Scientist: A phenylalanine on a helix stands out at this site on our target, a MazG-like family protein. The target's sequence is MEIAKNIKIIDNLQCQLLSLVSQLFLSMQNSDMTTAERAEILAGIEVILYLLSEKLGVSCKTLDQKAMARIKVGILKEESNEEWKNSLLGILHHLENRI

The starting minibinder is SYMTIKEILKKLIKAGDEQNVKEEDLLEALRSAKHIEDNGKTEKERKTGKALKGLIIAAVRTFSPLPPEVTEKLIEEALN

Backbone model:
């Protein structure tokens, strides 16, 4: 794969990420946005992140492992917010079952 | 004049969708986001301006064709 072609693909992914993140922020400004519409934006962001990760040399498995490690640290650092810890645990278990 | 939160976001969406992200447009948006952070009418609005400021700074660093030291000077100028 040519280096210049790969750079263009990464640039396009970054443009799409900028658009999707901006759409997510805009959805928070619009009280009429449905949960389904917000889910489409979030799913798009997730897909773009996996594609970008692949182009930057980080496998999907490695990315998931890094996310799990970050979550474990977050759980250990949280001293008082049980609801937040339970949310992090939920995501951790979701990712563990995916692998 | 400064853009609103929604105007900034629509401009960023359009730029990303068209794959035509220009540094000058980002710097204009950055000045507007800083203005909102400093002068927004509600705490929510000011926090949104701060979040947009962070996003736009990252975008300038990503999309600018200029050397990093020049890019950082342009960011500092837009924030002051």
């Amino acid at each position: 794969m040519e280096i210049a072609k790969n750079i263009k693909i990464i640039d396009n992914l970054q443009c799409q990420l900028l658009s999707l993140v901006s759409q997510l922020f805009l959805s928070m400004q619009n009280s009429d946005m449905t949960t389904a519409e917000r889910a489409e934006i979030l799913a798009g962001i997730e897909v773009i992140l996996y594609l970008l990760s692949e182009k930057l040399g980080v496998s999907c498995k490695t990315l998931d492992q890094k996310a799990m490690a970050r979550i474990k640290v977050g759980i250990l650092k949280e001293e008082s917010n049980e609801e937040w810890k339970n949310s992090l645990l939920g995501i951790l278990h979701h990712l563990e079952n995916r692998i | 004049s400064y853009m609103t939160i929604k105007e900034i976001l629509k401009k960023l969406i359009k730029a990303g969708d068209e794959q035509n992200v220009k540094e000058e447009d980002l710097l204009e948006a950055l000045r507007s986001a800083k203005h909102i952070e400093d002068n927004g009418k509600t705490e929510k609005e000011r926090k949104t301006g701060k979040a947009l400021k962070g996003l736009i700074i990252a975008a300038v660093r990503t999309f600018s064709p200029l050397p990093p030291e020049v890019t950082e000077k342009l960011i500092e100028e837009a924030l002051n």

What lies around that ring?

Colleague: The target's Phe25 has Leu18, Val21 and Leu26 as nonpolar neighbours, with polar residues such as Ser19 and Ser22 alongside. The binder meets them mainly with its first and third helices. Both the structures and the binding outcomes here are computed, not measured.

Scientist: The first candidate swaps the binder's Lys10 to Asn, in helix 1. The lysine grazes the target's Leu26. What does that do to binding?

Colleague: Nothing notable; predicted binding holds steady. Asn10 grazes Leu26 too, so the charge probably matters little. The start remains our working design.

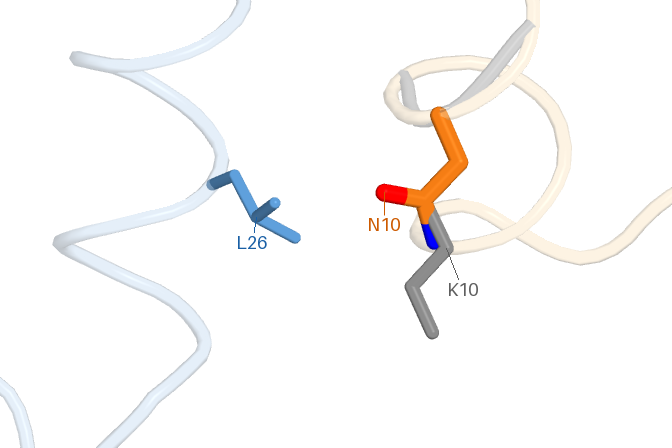
Lys10 to Asn beside Leu26, with the old side chain gray, the new one orange and the target blue. Dashes in these pictures mark polar contacts in a single prediction; some don't hold up in repeat predictions, and the text doesn't count them.

Scientist: Take Ile13 to Met with Phe63 to Leu. Ile13, in helix 1, rests against the target's Ser22, Gln23 and Leu26, and Phe63, in helix 3, against Gln14 and Cys15. Does that weaken or strengthen binding?

Colleague: It weakens predicted binding greatly, and no reliable arrangement of the complex emerges. Reshaping both side chains may spoil the fit, but neither can be blamed alone.

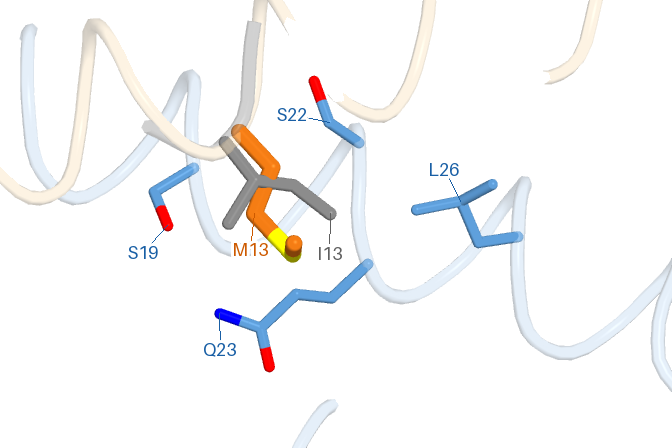
Ile13 to Met, with the target's Ser19, Ser22, Gln23 and Leu26.

Scientist: Characterise Gln19 to Gly with Thr62 to Ile. Gln19, in a loop, lies against the target's Asn12 and Cys15, and Thr62, in helix 3, against Gln14.

Colleague: Favourable: predicted binding improves, and this becomes the working design. Gly19 only brushes Cys15, Ile62 only brushes Gln14, and the binder's Ala51 leaves Phe25. Lighter contacts don't explain the gain, though glycine may ease the loop's turn.

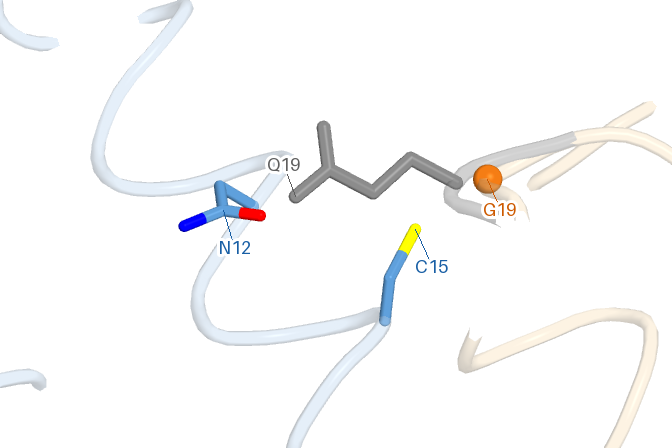
Gln19 to Gly, with the target's Asn12 and Cys15.

Scientist: Would Ile56 to Val improve on that? It sits in helix 3, without lasting target contact.

Colleague: No, it's a predicted setback. Valine makes no steady contact either. Losing a carbon could loosen the binder's own packing.

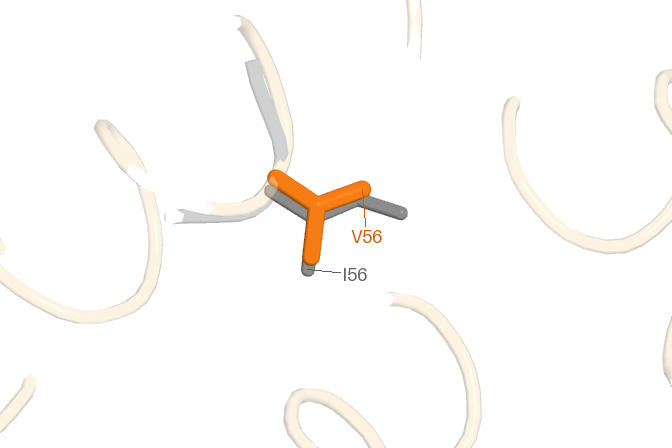
Ile56 to Val, with no target residue close enough to draw.

Scientist: Consider Lys6 to Leu, Leu9 to Tyr and Ile62 to Thr. In helix 1, Lys6 meets the target's Leu26 and Gln29, and Leu9 meets Ser22, Phe25 and Leu26. Ile62 brushes Gln14. Better or worse?

Colleague: Far worse, by prediction, with no trustworthy placement. Changing neighbouring contact residues together may disrupt how helix 1 sits, but the swaps can't be separated.

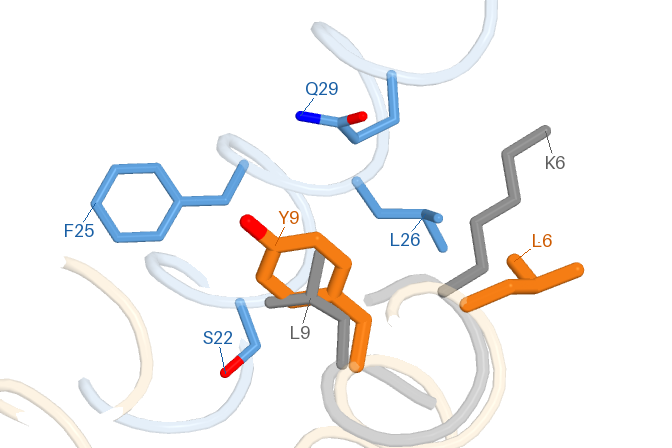
Leu9 to Tyr and Lys6 to Leu, with the target's Ser22, Phe25, Leu26 and Gln29.

Scientist: What does Thr4 to Ser do? That loop residue precedes helix 1 and has no steady target contact.

Colleague: It's expected to weaken binding. Serine also stays clear, so the contacts offer no explanation.

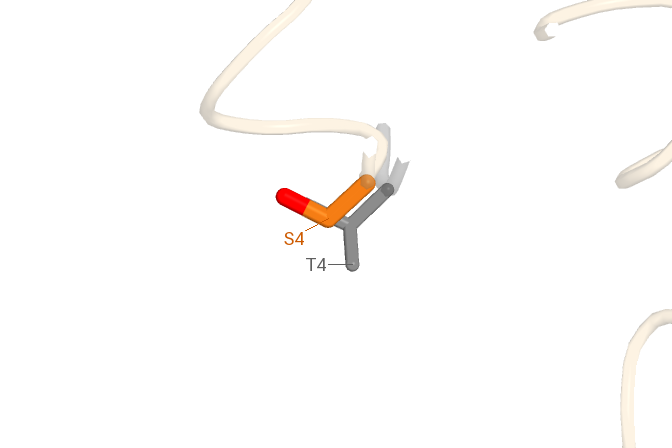
Thr4 to Ser, with no target residue near enough to show.

Scientist: Do Lys6 to Arg, Ile13 to Leu and Phe63 to Leu together weaken or strengthen binding? Lys6 still meets the target's Leu26 and Gln29, and Ile13 meets Ser22, Gln23 and Leu26. Phe63 now lies on Cys15 and Leu18.

Colleague: They weaken predicted binding sharply, leaving the binder's position uncertain. Each swap keeps the broad chemical class, so shape may matter at one or more of these positions.

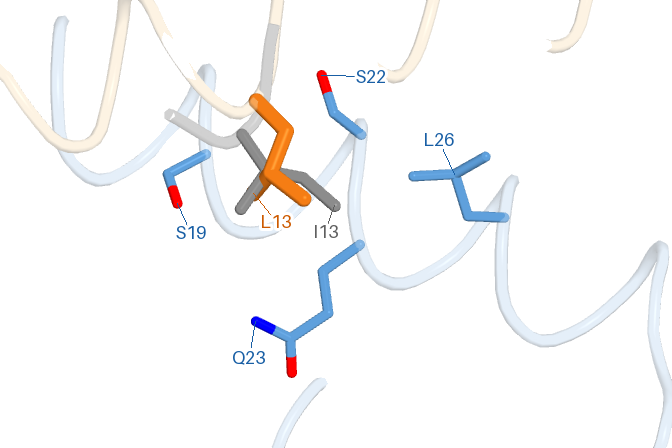
Ile13 to Leu, with the target's Ser19, Ser22, Gln23 and Leu26.

Scientist: Characterise Leu9 to Tyr, Lys10 to Ile and Phe63 to Leu. Leu9 covers the target's Ser22, Phe25 and Leu26, Lys10 grazes Leu26, and Phe63 rests on Cys15 and Leu18.

Colleague: Unfavourable: modelled binding suffers. Tyr9 keeps leucine's partners and adds Gln29, which Lys6 loses. Ile10 grazes Leu26 and Ile62 settles against Gln14, but Leu63 merely brushes Cys15. Losing the ring's broad surface is one plausible cost.

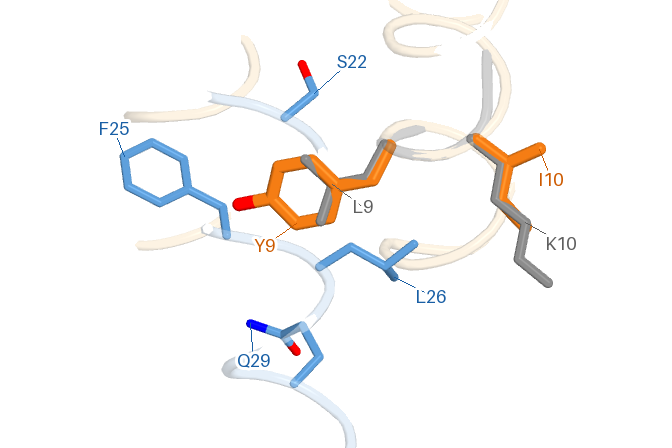
Leu9 to Tyr and Lys10 to Ile, with the target's Ser22, Phe25, Leu26 and Gln29.

Scientist: Would Gly16 to Ala be an improvement? This helix 1 glycine skims the target's Cys15, Gln16, Leu18 and Ser19.

Colleague: No, the prediction is a setback. Ala16 presses against Leu18 and Ser19. The helices probably approach so closely that even a methyl group crowds them.

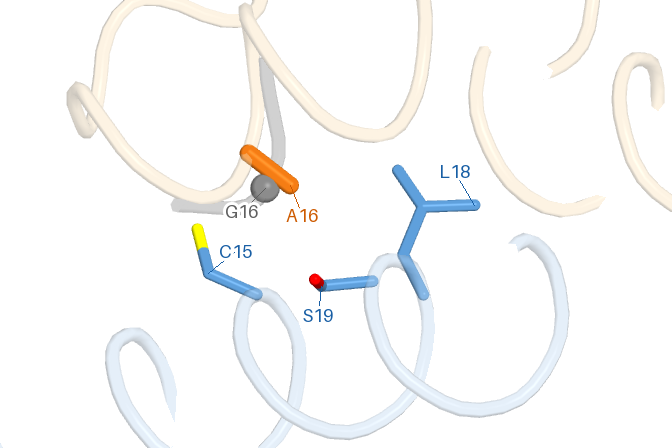
Gly16 to Ala, with the target's Cys15, Leu18 and Ser19.

Scientist: Would it bind better or worse after Ile13 to His alone, replacing the side chain on the target's Ser22, Gln23 and Leu26?

Colleague: Worse, the model suggests. His13 hydrogen-bonds with Ser19 and touches Gln23, while Lys10 gains packing with Leu26 and Ile62 with Gln14. But Asp17 loses its hydrogen bond to Ser19, and Lys6 leaves Leu26 and Gln29. The new polar contacts apparently can't replace isoleucine's fit.

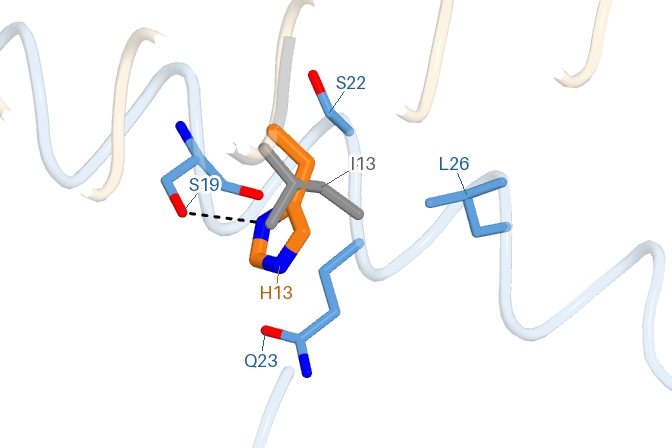
Ile13 to His, with the target's Ser19, Ser22, Gln23 and Leu26.

Scientist: What does the binder's Ala29 to Leu do? It's in helix 2, without steady target contact.

Colleague: It strengthens predicted binding and joins the working design. The new leucine stays off the target, but the binder's Leu12 now packs against the target's Leu18. Perhaps fuller packing within the binder adjusts helix 1.

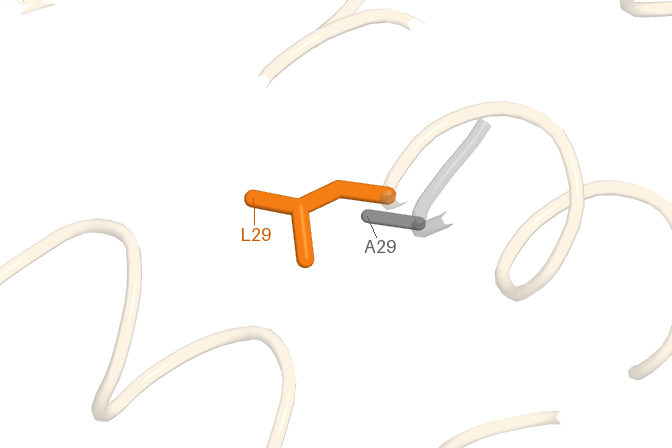
Ala29 to Leu, with no target residue within drawing range.

Scientist: Do Gly16 to Ala, Asn20 to Val and Gly54 to Ile weaken or strengthen binding? Gly16 skims the target's Cys15, Gln16 and Ser19. Asn20, in a loop, and Gly54, in helix 3, have no lasting contact.

Colleague: They weaken it severely in the prediction, with no dependable binding geometry. Ala16 is already unfavourable alone, and the branched newcomers may strain the fold too.

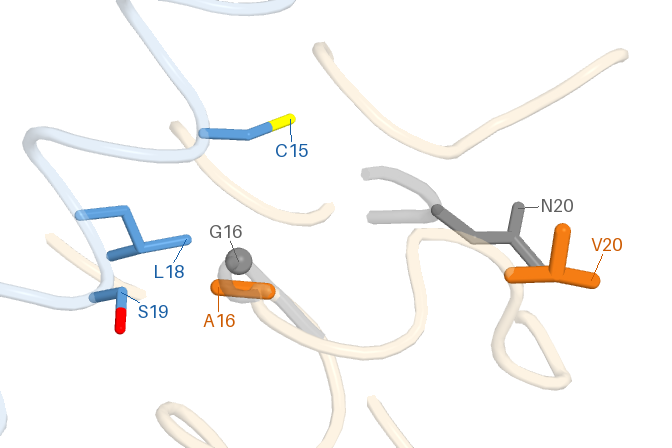
Gly16 to Ala and Asn20 to Val, with the target's Cys15, Leu18 and Ser19.

Scientist: Characterise Asp25 to Leu and Ile36 to Thr, in the binder's helix 2, with Leu52 to Val in helix 3. None currently holds a steady target contact.

Colleague: Favourable: computed binding improves, and all three are carried forward. Only Val52 reaches the target, brushing Phe25. Ile5 loses the target's Gln29, Leu12 its packing with Leu18, and Lys6 a hydrogen bond to Asn30. The contacts don't account for the gain.

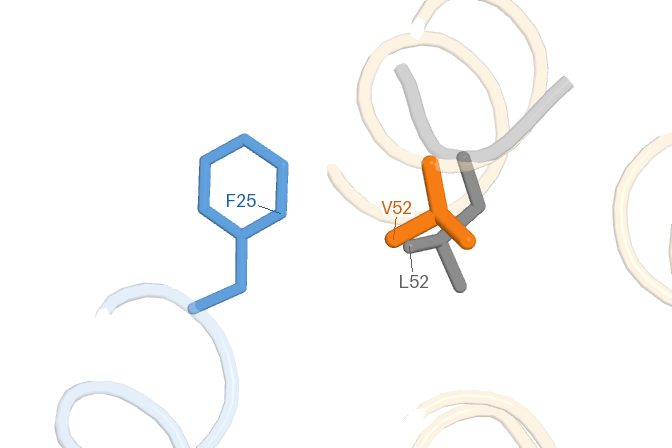
Leu52 to Val, with the target's Phe25.

Scientist: Would Lys6 to Arg, Leu12 to Pro and Leu55 to Tyr improve things? Lys6 lies against the target's Leu26 and Gln29, hydrogen-bonding to the latter's backbone. Leu12 grazes Leu18 and Ser22, and Leu55, in helix 3, covers Leu18, Val21 and Phe25.

Colleague: No, a large predicted setback, with no convincing complex. Proline could break helix 1, and tyrosine could overfill the nonpolar patch.

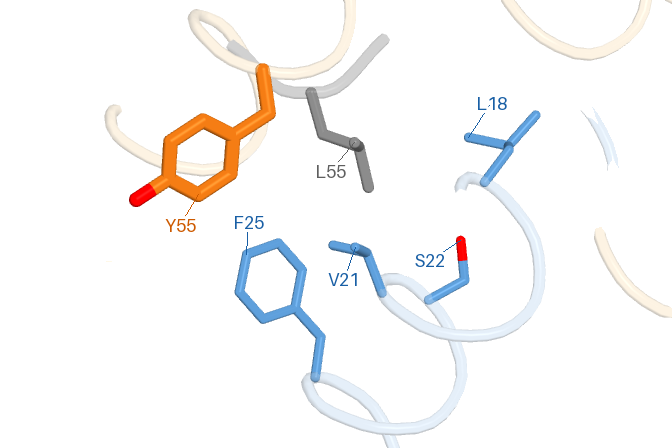
Leu55 to Tyr, overlaid on the earlier pose, with the target's Leu18, Val21, Ser22 and Phe25.

Scientist: Better or worse after Leu9 to Val with Leu12 to Asn? Leu9 sits on the target's Ser22, Phe25 and Leu26, while Leu12 grazes Leu18 and Ser22.

Colleague: Much worse, as modelled, and the docking is unreliable. Valine is shorter and asparagine polar, so together they probably thin the hydrophobic face, and both favour helices less than leucine.

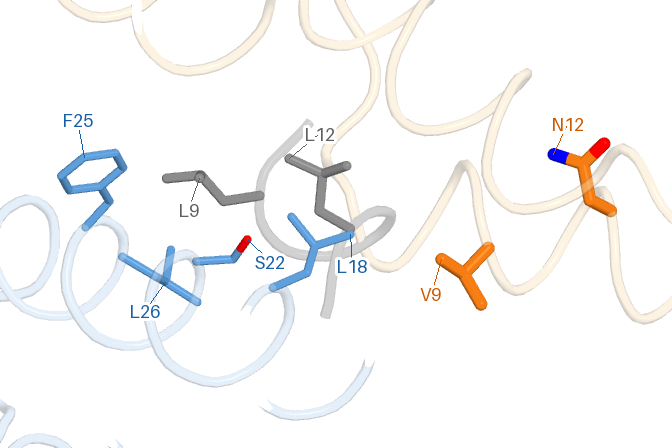
Leu9 to Val and Leu12 to Asn, overlaid on the earlier pose, with the target's Leu18, Ser22, Phe25 and Leu26.

Scientist: What does Ile13 to Ala do? The isoleucine now rests on the target's Ser22 and Gln23.

Colleague: It weakens predicted binding. Ala13 gives up that packing and hydrogen-bonds to Ser19 through its backbone. Lys10 moves onto Leu26, and Asp17 loses Ser19, as it does with histidine. Isoleucine's shape may help keep Asp17 aligned.

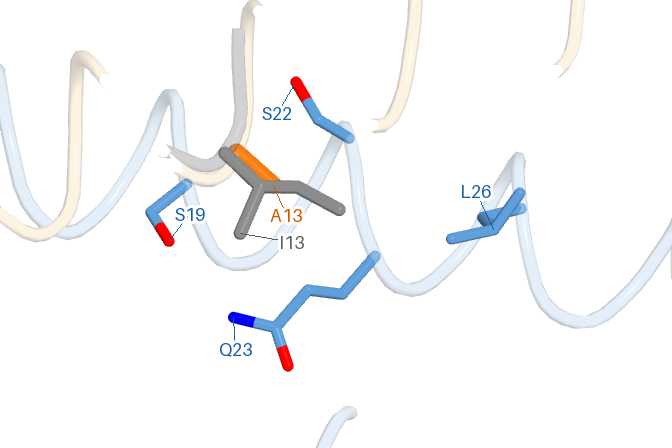
Ile13 to Ala, with the target's Ser19, Ser22, Gln23 and Leu26.

Scientist: Does the binder's Val21 to Phe weaken or strengthen binding? That loop valine nestles against the target's Leu18.

Colleague: It's predicted to weaken binding greatly. Phe21 touches both Cys15 and Leu18, but the binder's Ala59 loses Leu18. The ring probably takes up room that helix 3 needs.

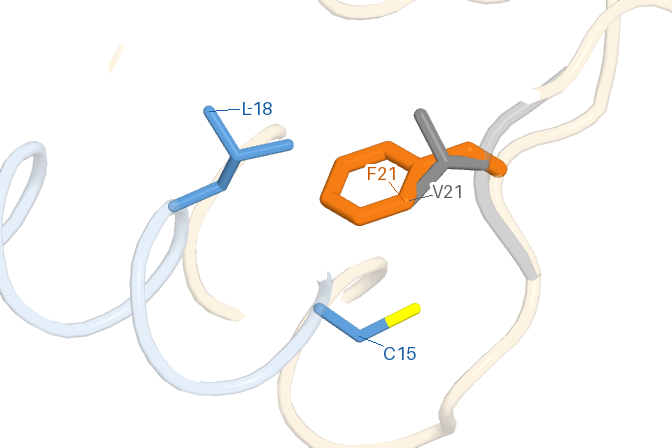
Val21 to Phe, with the target's Cys15 and Leu18.

Scientist: Which design comes out best overall?

Colleague: The one carrying Gln19 to Gly, Asp25 to Leu, Ala29 to Leu, Ile36 to Thr, Leu52 to Val and Thr62 to Ile. It's predicted to bind far better than the start, with a confidently modelled interface. Its sequence is SYMTIKEILKKLIKAGDEGNVKEELLLELLRSAKHTEDNGKTEKERKTGKAVKGLIIAAVRIFSPLPPEVTEKLIEEALN

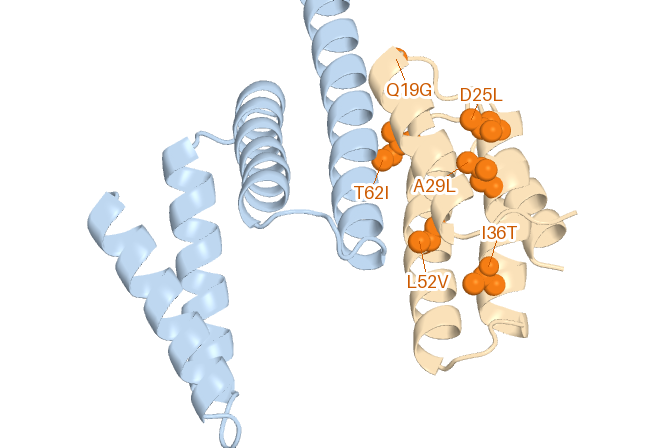
The final complex, with the target pale blue, the binder pale orange and side chains that differ from the start as orange spheres.

Scientist: So what does this target want from a binder?

Colleague: The predictions favour closely fitted aliphatic side chains: the binder's Leu9 and Leu55 around the target's Phe25, Ile13 over Ser22 and Gln23, and compact Val21 and Ala59 against Leu18. At one end, the binder's Ile62 meets Gln14, and aromatic Phe63 covers Gln14 and Cys15. Asp17 hydrogen-bonds to the target's Ser19, and Lys6 to the backbone of Gln29. Support for Lys6, Leu9, Leu55 and Phe63 comes from their contacts and combined swaps, so it is less direct.

The predictions argue against adding bulk at the binder's Gly16 or Val21, making Ile13 small or polar, and trimming Thr4 or Ile56. The gains they favour lie at the rim or behind the binding face, with the central side chains left intact.